The target is a PPC domain-containing protein from Desulfovibrionaceae.

Target sequence (residues cited without a prefix): MIVSEGRLGRVFVLRLGDGDRLPDAIEDFARTRGVEAALVAALGGLENGRLVTGPEDGRTMPPTAMLTAIDAVHEAAAVGTLFPGPDGTPRLHMHAALGRKGETKTGCVRPGLDVWKIFEVVVIEITGTDLARAKDPETGFELLGRKHG

Starting antibody Fv (heavy chain H: and light chain L:, each numbered sequentially): VH: DVQLQESGPSLVKPSQTLSLTCSVTGDLDLVQGLSWIRKFPGNRLEYMGYVFDAERLKYNPSLKSRISITRDTSKNQYYLDLNSVTTEDTATYYCANVLLDYWGQGTLVTVSA VL: DIVLTQSPATLSVTPGNSVSLSCRASQSVSNYLHWYQQKSHESPRLLIKYASYRLSGIPSRFRGRGRGTRFRLSINSVETEDFGMYFCQQFGYFPLTFGGGTKLEIK

Computed backbone of the complex, before any changes:
Amino acid sequence: MIVSEGRLGRVFVLRLGDGDRLPDAIEDFARTRGVEAALVAALGGLENGRLVTGPEDGRTMPPTAMLTAIDAVHEAAAVGTLFPGPDGTPRLHMHAALGRKGETKTGCVRPGLDVWKIFEVVVIEITGTDLARAKDPETGFELLGRKHG
Amino acid sequence: DVQLQESGPSLVKPSQTLSLTCSVTGDLDLVQGLSWIRKFPGNRLEYMGYVFDAERLKYNPSLKSRISITRDTSKNQYYLDLNSVTTEDTATYYCANVLLDYWGQGTLVTVSA
Amino acid sequence: DIVLTQSPATLSVTPGNSVSLSCRASQSVSNYLHWYQQKSHESPRLLIKYASYRLSGIPSRFRGRGRGTRFRLSINSVETEDFGMYFCQQFGYFPLTFGGGTKLEIK
């Protein structure tokens, strides 16, 4: 278990619309406002993109991601975290549940997932932590760890 | 919309400090932090660093001991100081927002004796 | 630092023809790559962000693609206003770095 105690910083409420893409729009916002770390909660409409819906085989390292296409409008609820990547810029790690016709696809948001009409985002800044994401050699994932250890 | 404008001397002597100002007008929400970039003769671009405030700033390691980027929020101005310049610091200097989608016009600074 | 190698250094083209510019990163930058245009005596102009997202107001003849270490900027049916320098720029690692540029010139 890795623990870093921080404090609440600023709170931002964003309304994303047509033409905005995930995770880019949220990462751009964070960079524009100097937000290094945050909790992100969001809901709205999403379409056109891909989710990682798990590894193909949990025994293979590094695992091969299963990509599920999102090719129609879905009702979405999402939660994510922002933390500095290897370069010190904020990287969004977000999981979303996308509902359509009584079924739900749940997975990790990949670049190019489009906002449909409206996507409401709350960004709660975290200050005073010493955490960042670094590539893990075994899994190939960018895992949350201490900046210097 | 937002406008960024560099100002400062066009000629600086070796070993002196190069000091430039970036003035920001228009929609200030588009420029919360600021970057400096320079373009050498021969079209090579170098990112110099950024500032939001005294606690949120980062400099290119190649310039770390020589560079200072600061902000005066009451004047909507940002400053670049580059110490101990040589002729190799001759370049066009740009300020830009952190996303690098709004750029100033650039100012040529020549370092020569 | 991440080295971005652009090729070719110069590309001569007759207006109306199509071109493709290459940018190669020394290690993966995922999709954290931008494309800029810079005309003589002007500041850089952002064309494409996140490798493939064309900014509002940029003509549709510009198209970016790629991820990881290999990126391309395509210009279909080059117009006379397109001549100038093109730079790729990565923001996946600090310091941010730029490619050496491709000069697009009239044949």
């Amino acid at each position: 278990m890795i623990v870093s105690e921080g404090r609440l910083g600023r709170v931002f409420v964003l309304r994303l619309g047509d033409g905005d893409r995930l995770p880019d729009a949220i990462e751009d916002f964070a960079r524009t406002r100097g937000v290094e770390a945050a909790l992100v909660a969001a809901l709205g409409g999403l379409e056109n993109g891909r989710l990682v819906t798990g590894p193909e085989d949990g025994r293979t390292m590094p695992p091969t991601a299963m990509l599920t296409a999102i090719d129609a409008v879905h009702e979405a609820a999402a939660v994510g975290t922002l933390f500095p990547g290897p370069d010190g810029t904020p990287r969004l790690h977000m999981h979303a549940a996308l509902g359509r016709k009584g079924e739900t696809k749940t997975g990790c948001v990949r670049p190019g997932l489009d906002v449909w009409k409206i996507f409401e985002v709350v960004v709660i800044e975290i200050t005073g932590t010493d955490l960042a994401r670094a590539k893990d050699p075994e899994t190939g994932f960018e895992l949350l760890g201490r900046k210097h250890g | 919309d937002v406008q960024l404008q560099e100002s400062g001397p066009s000629l600086v002597k070796p070993s002196q400090t190069l000091s430039l100002t970036c003035s920001v007008t228009g929609d200030l929400d588009l420029v919360q932090g600021l970057s400096w970039i320079r373009k050498f003769p021969g079209n090579r671009l170098e990112y110099m660093g950024y500032v939001f405030d005294a606690e949120r700033l980062k400099y290119n390691p190649s310039l770390k001991s020589r560079i200072s980027i600061t902000r005066d929020t009451s004047k909507n101005q940002y400053y670049l100081d580059l110490n101990s310049v040589t002729t190799e610091d001759t370049a066009t200097y740009y300020c830009a927002n952190v996303l690098l989608d709004y750029w100033g016009q650039g100012t040529l600074v020549t370092v020569s004796a | 630092d991440i080295v971005l190698t652009q090729s070719p250094a110069t590309l001569s083209v007759t207006p109306g023809n199509s071109v493709s510019l290459s940018c190669r990163a020394s290690q993966s930058v995922s999709n954290y790559l931008h494309w800029y245009q810079q005309k003589s005596h002007e500041s850089p102009r952002l064309l494409i962000k996140y490798a493939s997202y064309r900014l509002s107001g940029i003509p549709s003849r510009f198209r970016g693609r790629g991820r990881g270490t290999r990126f391309r900027l395509s210009i279909n049916s080059v117009e006379t206003e397109d001549f100038g320098m093109y730079f790729c720029q990565q923001f996946g690692y600090f310091p941010l770095t730029f490619g050496g540029g491709t000069k697009l010139e009239i044949k």

All structures and binding effects described here are computer predictions, not experimental measurements.

## Mutant 1

Q: What does L:N31F + L:Y32Q do in CDR-L1?

A: It is predicted to bind far more weakly than the starting design, our first incumbent. L:Asn31 only grazes Asp24 and Pro111, whereas L:Tyr32 hydrogen-bonds to Glu27 and rests against Arg91. The mutant cannot be placed reliably, but losing the tyrosine's reach and flat ring is a plausible cause.

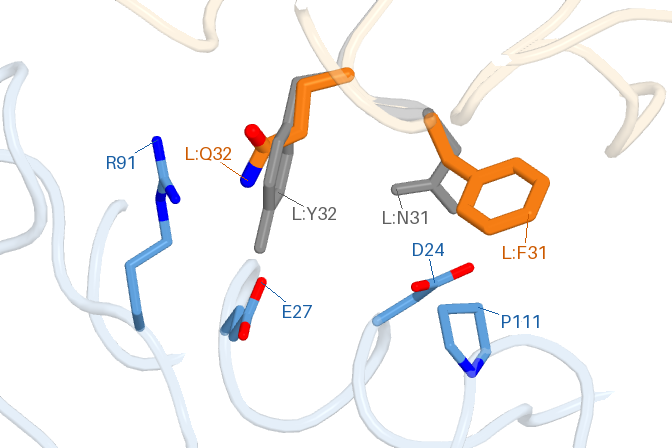
L:N31F + L:Y32Q overlaid on the earlier pose near Asp24, Glu27, Arg91 and Pro111, with old side chains gray, new ones orange and target residues blue. These views use one predicted model apiece and draw its polar contacts as dashes; the description keeps to bonds found in a majority of the models.

## Mutant 2

Q: How does L:Y53K + L:Y93F fare?

A: Computed binding goes down sharply, and the pose becomes uncertain. In CDR-L2, L:Tyr53 hydrogen-bonds to the Gly19 backbone and lies against Arg21, which might repel a lysine. In CDR-L3, phenylalanine retains the ring that L:Tyr93 sets against Pro86, though it could still contribute to the loss.

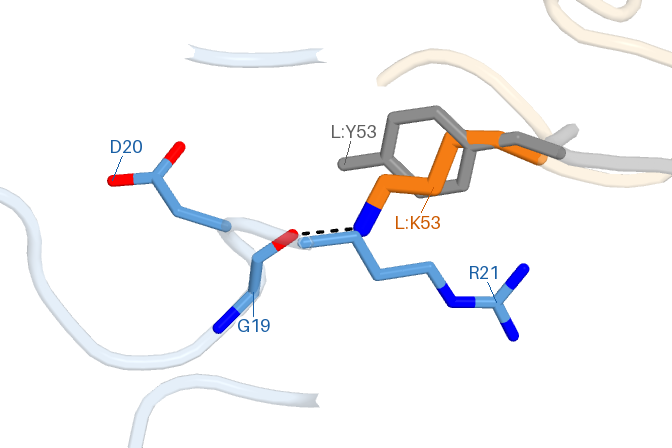
L:Y53K beside Gly19, Asp20 and Arg21.

## Mutant 3

Q: What follows from H:R56N + L:Y50F?

A: The pair is expected to hurt badly. H:Arg56 in CDR-H2 hydrogen-bonds to the backbone of Arg33 and Gly34, despite the like charge of nearby Arg10. L:Tyr50 in CDR-L2 presses on Asp24 and Asp28 and hydrogen-bonds to Asp28 and Arg31. No dependable pose remains; the shorter asparagine or the missing hydroxyl could be responsible.

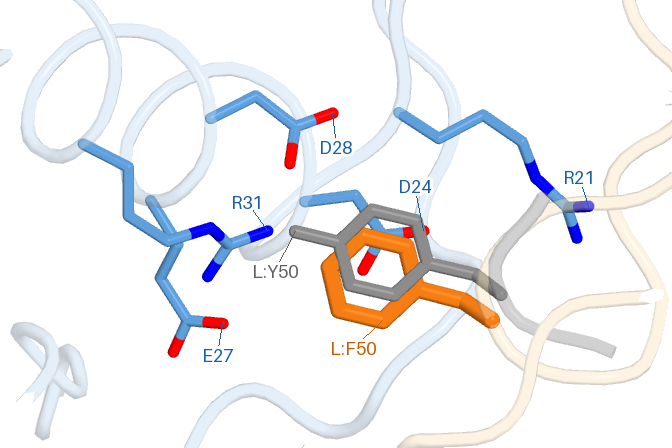
L:Y50F among Arg21, Asp24, Glu27, Asp28 and Arg31.

## Mutant 4

Q: What about H:Q32Y + L:Y32R?

A: By the model, this mutant is much less likely to bind, and its placement is unclear. H:Gln32 in CDR-H1 leans on Arg33, where tyrosine adds bulk. Arginine at L:32 could pair with Glu27, but may be repelled by Arg91.

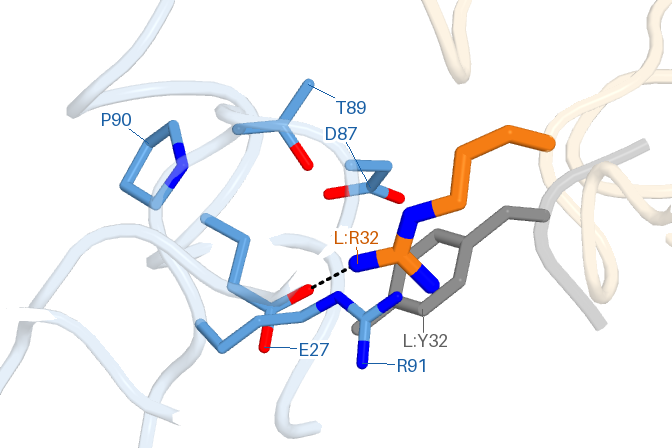
L:Y32R with Glu27, Asp87 and Arg91.

## Mutant 5

Q: Does L:Y53S + L:G92S change anything?

A: Computed binding stays about level, so the incumbent stands. L:Ser53 loses the Gly19 bond and only brushes Arg21 and Asp24. In CDR-L3, a side-chain hydrogen bond from L:Ser92 to Arg91 replaces glycine's backbone bond. The changes may offset each other, or both may matter little.

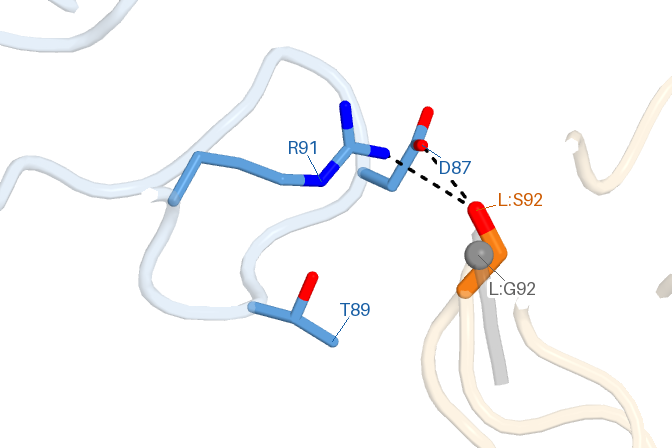
L:G92S near Asp87, Thr89 and Arg91.

## Mutant 6

Q: What is the effect of L:N31G + L:Y93E?

A: Predicted binding hardly moves, and neither replacement is kept. L:Gly31 has no lasting contact, and L:Glu93 merely skims Pro86 and Asp87. Elsewhere, H:Phe52 leaves Thr32 and H:Arg56 loses its Arg33 bond. The ring on Pro86 appears dispensable.

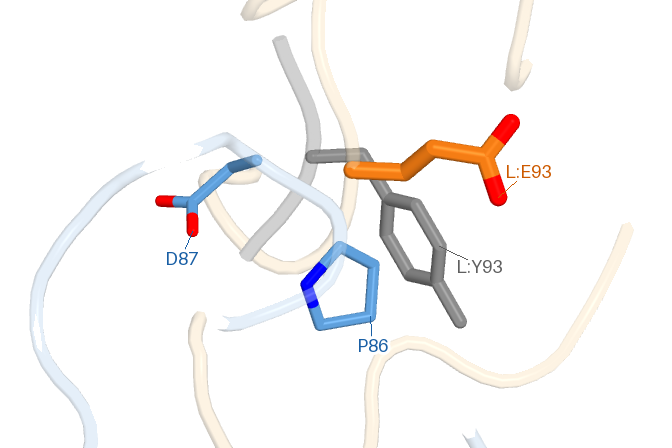
L:Y93E next to Pro86 and Asp87.

## Mutant 7

Q: How does the model judge L:K49R + L:Y50K?

A: It predicts greatly diminished binding and settles on no pose. The framework residue L:Lys49 forms a salt bridge with Asp28; arginine keeps that charge but changes its geometry. Lysine at L:50 might suit the aspartates, yet it removes the ring and puts positive charge near Arg31.

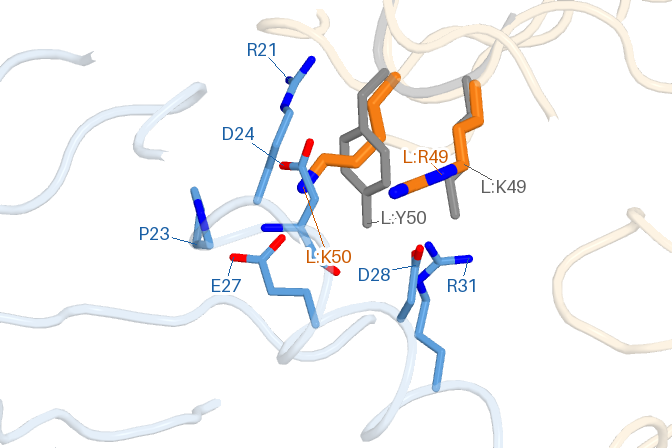
L:K49R + L:Y50K overlaid on the earlier pose near Asp24, Glu27, Asp28 and Arg31.

## Mutant 8

Q: What happens with L:Y32K + L:Y93I?

A: Computed binding drops steeply, leaving no trustworthy pose. Lysine, like arginine, would face Arg91 as well as Glu27. Since L:93 has already tolerated losing its ring, L:32 is the likelier cause.

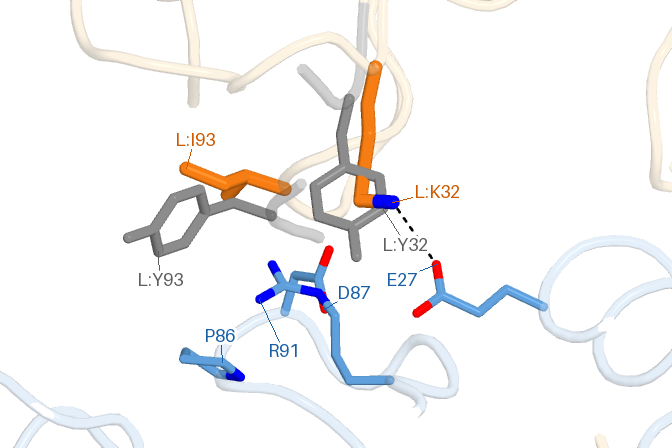
L:Y32K + L:Y93I with Glu27, Pro86, Asp87 and Arg91.

## Mutant 9

Q: And L:Y32T + L:Y93L?

A: Much weaker binding is predicted, without a clear pose. Threonine offers a hydroxyl, but is probably too short to reach Glu27 or cover Arg91. Leucine could in principle still meet Pro86.

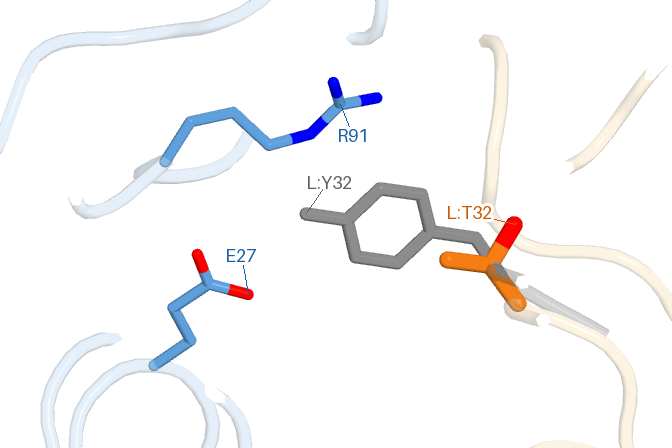
L:Y32T near Glu27 and Arg91.

## Mutant 10

Q: Where does L:Y32F + L:Y93R lead?

A: These replacements are expected to hurt severely, and the pose is unresolved. Phenylalanine keeps the ring but cannot hydrogen-bond to Glu27. That suggests the hydroxyl matters, although arginine in place of the ring on Pro86 may share the blame.

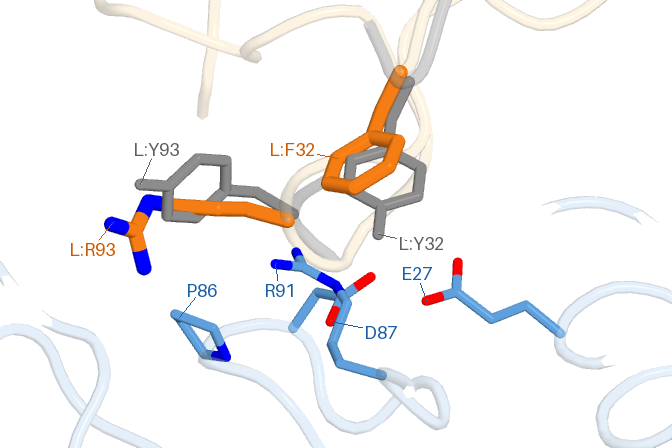
L:Y32F + L:Y93R overlaid on the earlier pose near Glu27, Pro86, Asp87 and Arg91.

## Mutant 11

Q: What comes of H:D101N + L:G92N?

A: The mutant is predicted to bind more tightly and becomes the incumbent. L:Asn92 keeps the backbone hydrogen bond to Arg91 and also engages it through the side chain, a combination serine lacked. H:101 in CDR-H3 makes no stable target contact before or after. The added bond may explain the gain, but removing a negative charge could also contribute.

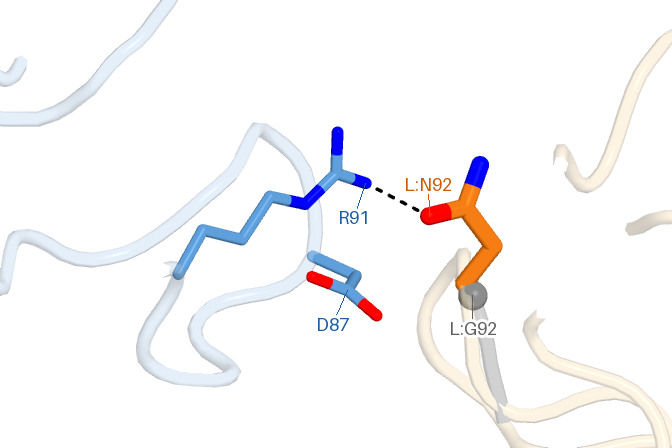
L:G92N beside Asp87 and Arg91.

## Mutant 12

Q: How does L:Y50H + L:F94I compare?

A: Computed binding goes down, and the incumbent stays. L:His50 still meets Asp24 but gives up tyrosine's contacts with Asp28 and Arg31, perhaps through shorter reach. In CDR-L3, L:Ile94 sits against Asp87 as phenylalanine did, though H:Lys58 in CDR-H2 loses its hydrogen bond to that residue's backbone.

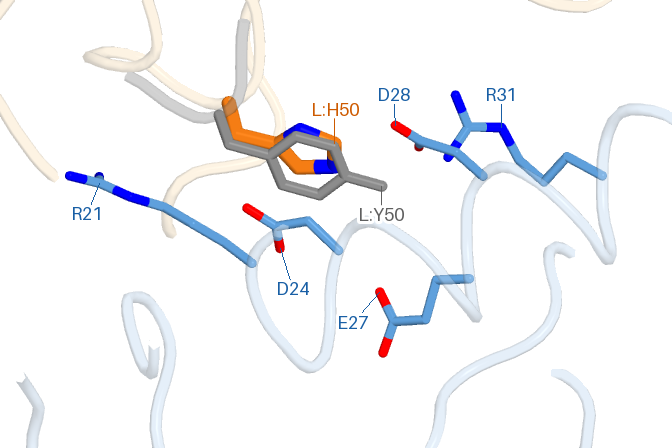
L:Y50H among Arg21, Asp24, Glu27, Asp28 and Arg31.

## Mutant 13

Q: What does L:Y32I + L:Y53F bring?

A: The model makes binding far less likely and finds no convincing pose. Neither new side chain can make the old hydrogen bonds, from L:32 to Glu27 and from L:53 to Gly19. Mutant 5 managed without the Gly19 bond, which points toward L:32.

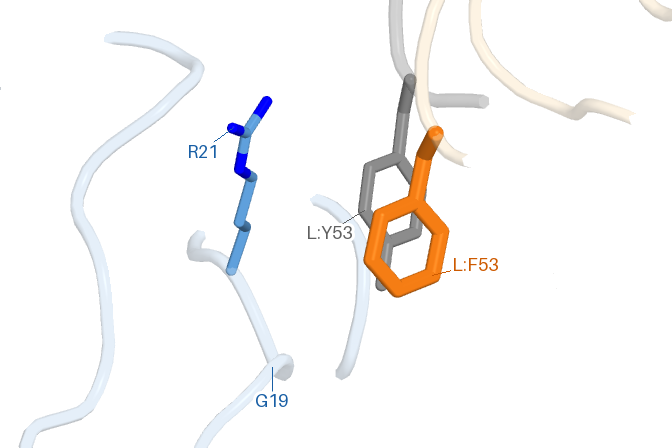
L:Y53F beside Gly19 and Arg21.

## Mutant 14

Q: What results from H:G33L + H:V98I?

A: The pair is predicted to boost binding and is carried forward in the new incumbent. In CDR-H1, glycine scarcely reached Thr32, whereas H:Leu33 nestles against Gly34. In CDR-H3, H:Ile98 turns valine's glancing contact with Arg31 into close packing. H:Arg56 also meets Glu36, while H:Phe52 leaves Gly34. Larger nonpolar side chains seem to fill spare room along the target helix and its end, though their separate contributions are unknown.

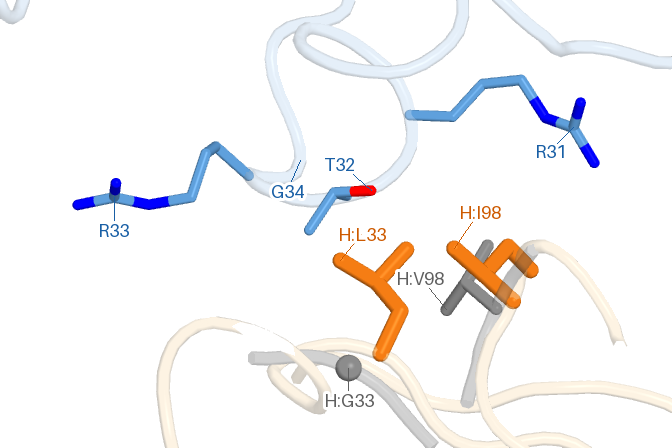
H:G33L + H:V98I with Arg31, Thr32, Arg33 and Gly34.

## Mutant 15

Q: How does H:L99I + L:F94Y perform?

A: Predicted binding is far weaker, with no reliable pose. H:Leu99 in CDR-H3 fits against Asp28 and Arg31, and isoleucine's branch nearer the backbone may spoil that fit. Tyrosine at L:94 adds a hydroxyl that might crowd the contact with Asp87. Either could be the cause.

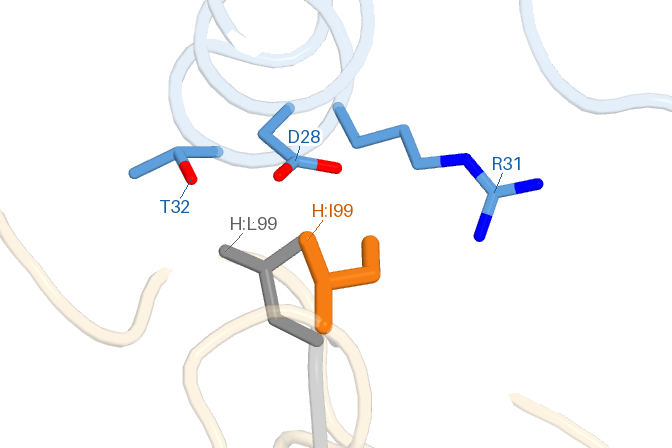
H:L99I near Asp28, Arg31 and Thr32.

## Mutant 16

Q: What does H:F52Y + L:Y53T do?

A: Computed binding is essentially unchanged, and the incumbent remains. H:Phe52 in CDR-H2 has no persistent contact by now, and tyrosine only grazes Arg10. L:Thr53 stays against Arg21 and hydrogen-bonds to it instead of Gly19, apparently an even trade.

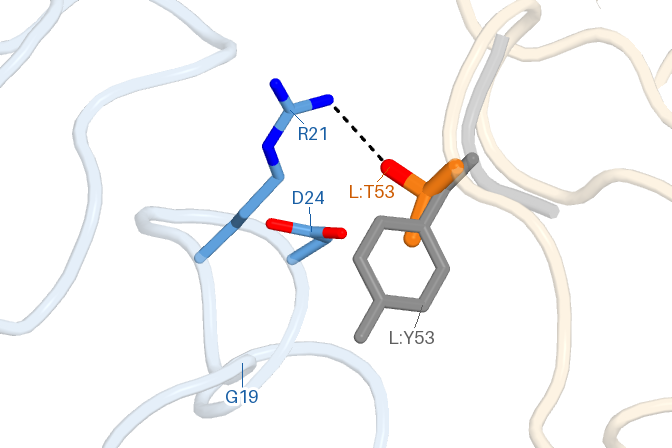
L:Y53T with Gly19, Arg21 and Asp24.

## The resulting design

The best design is mutant 14, carrying H:G33L + H:V98I + H:D101N + L:G92N. It is predicted to bind much more tightly than the start, with moderate confidence in the interface.

Final sequence: VH: DVQLQESGPSLVKPSQTLSLTCSVTGDLDLVQLLSWIRKFPGNRLEYMGYVFDAERLKYNPSLKSRISITRDTSKNQYYLDLNSVTTEDTATYYCANILLNYWGQGTLVTVSA VL: DIVLTQSPATLSVTPGNSVSLSCRASQSVSNYLHWYQQKSHESPRLLIKYASYRLSGIPSRFRGRGRGTRFRLSINSVETEDFGMYFCQQFNYFPLTFGGGTKLEIK

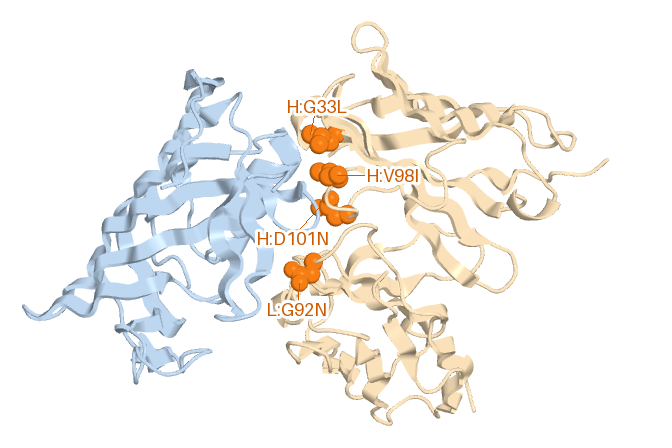
The final complex, target pale blue and binder pale orange, with side chains that differ from the start as orange spheres.

## What the target wants

The predictions favor a close fit along the target helix from Asp24 to Arg33. Tyrosines suit L:32 and L:50, where they combine packing with hydrogen bonds to Glu27 and Asp28, and L:Lys49 supplies a complementary charge. Every mutant replacing either tyrosine loses predicted binding, although each also carries another replacement.

Nonpolar side chains are favored around Arg31 and Gly34: H:Ile98, H:Leu99, L:Phe91 and H:Leu33. At the edges, the modelled interface uses asparagine at L:92 for Arg91, long donors at H:56 and H:58 for exposed target backbone, and L:Phe94 against Asp87. There is more latitude at L:31, H:52, L:93 and L:53, the last accepting small hydroxyl side chains.

The predictions discourage putting positive charges in place of tyrosines beside target arginines, removing the hydroxyls at L:32 and L:50, and assuming that a conservative replacement at H:99 or L:94 is harmless.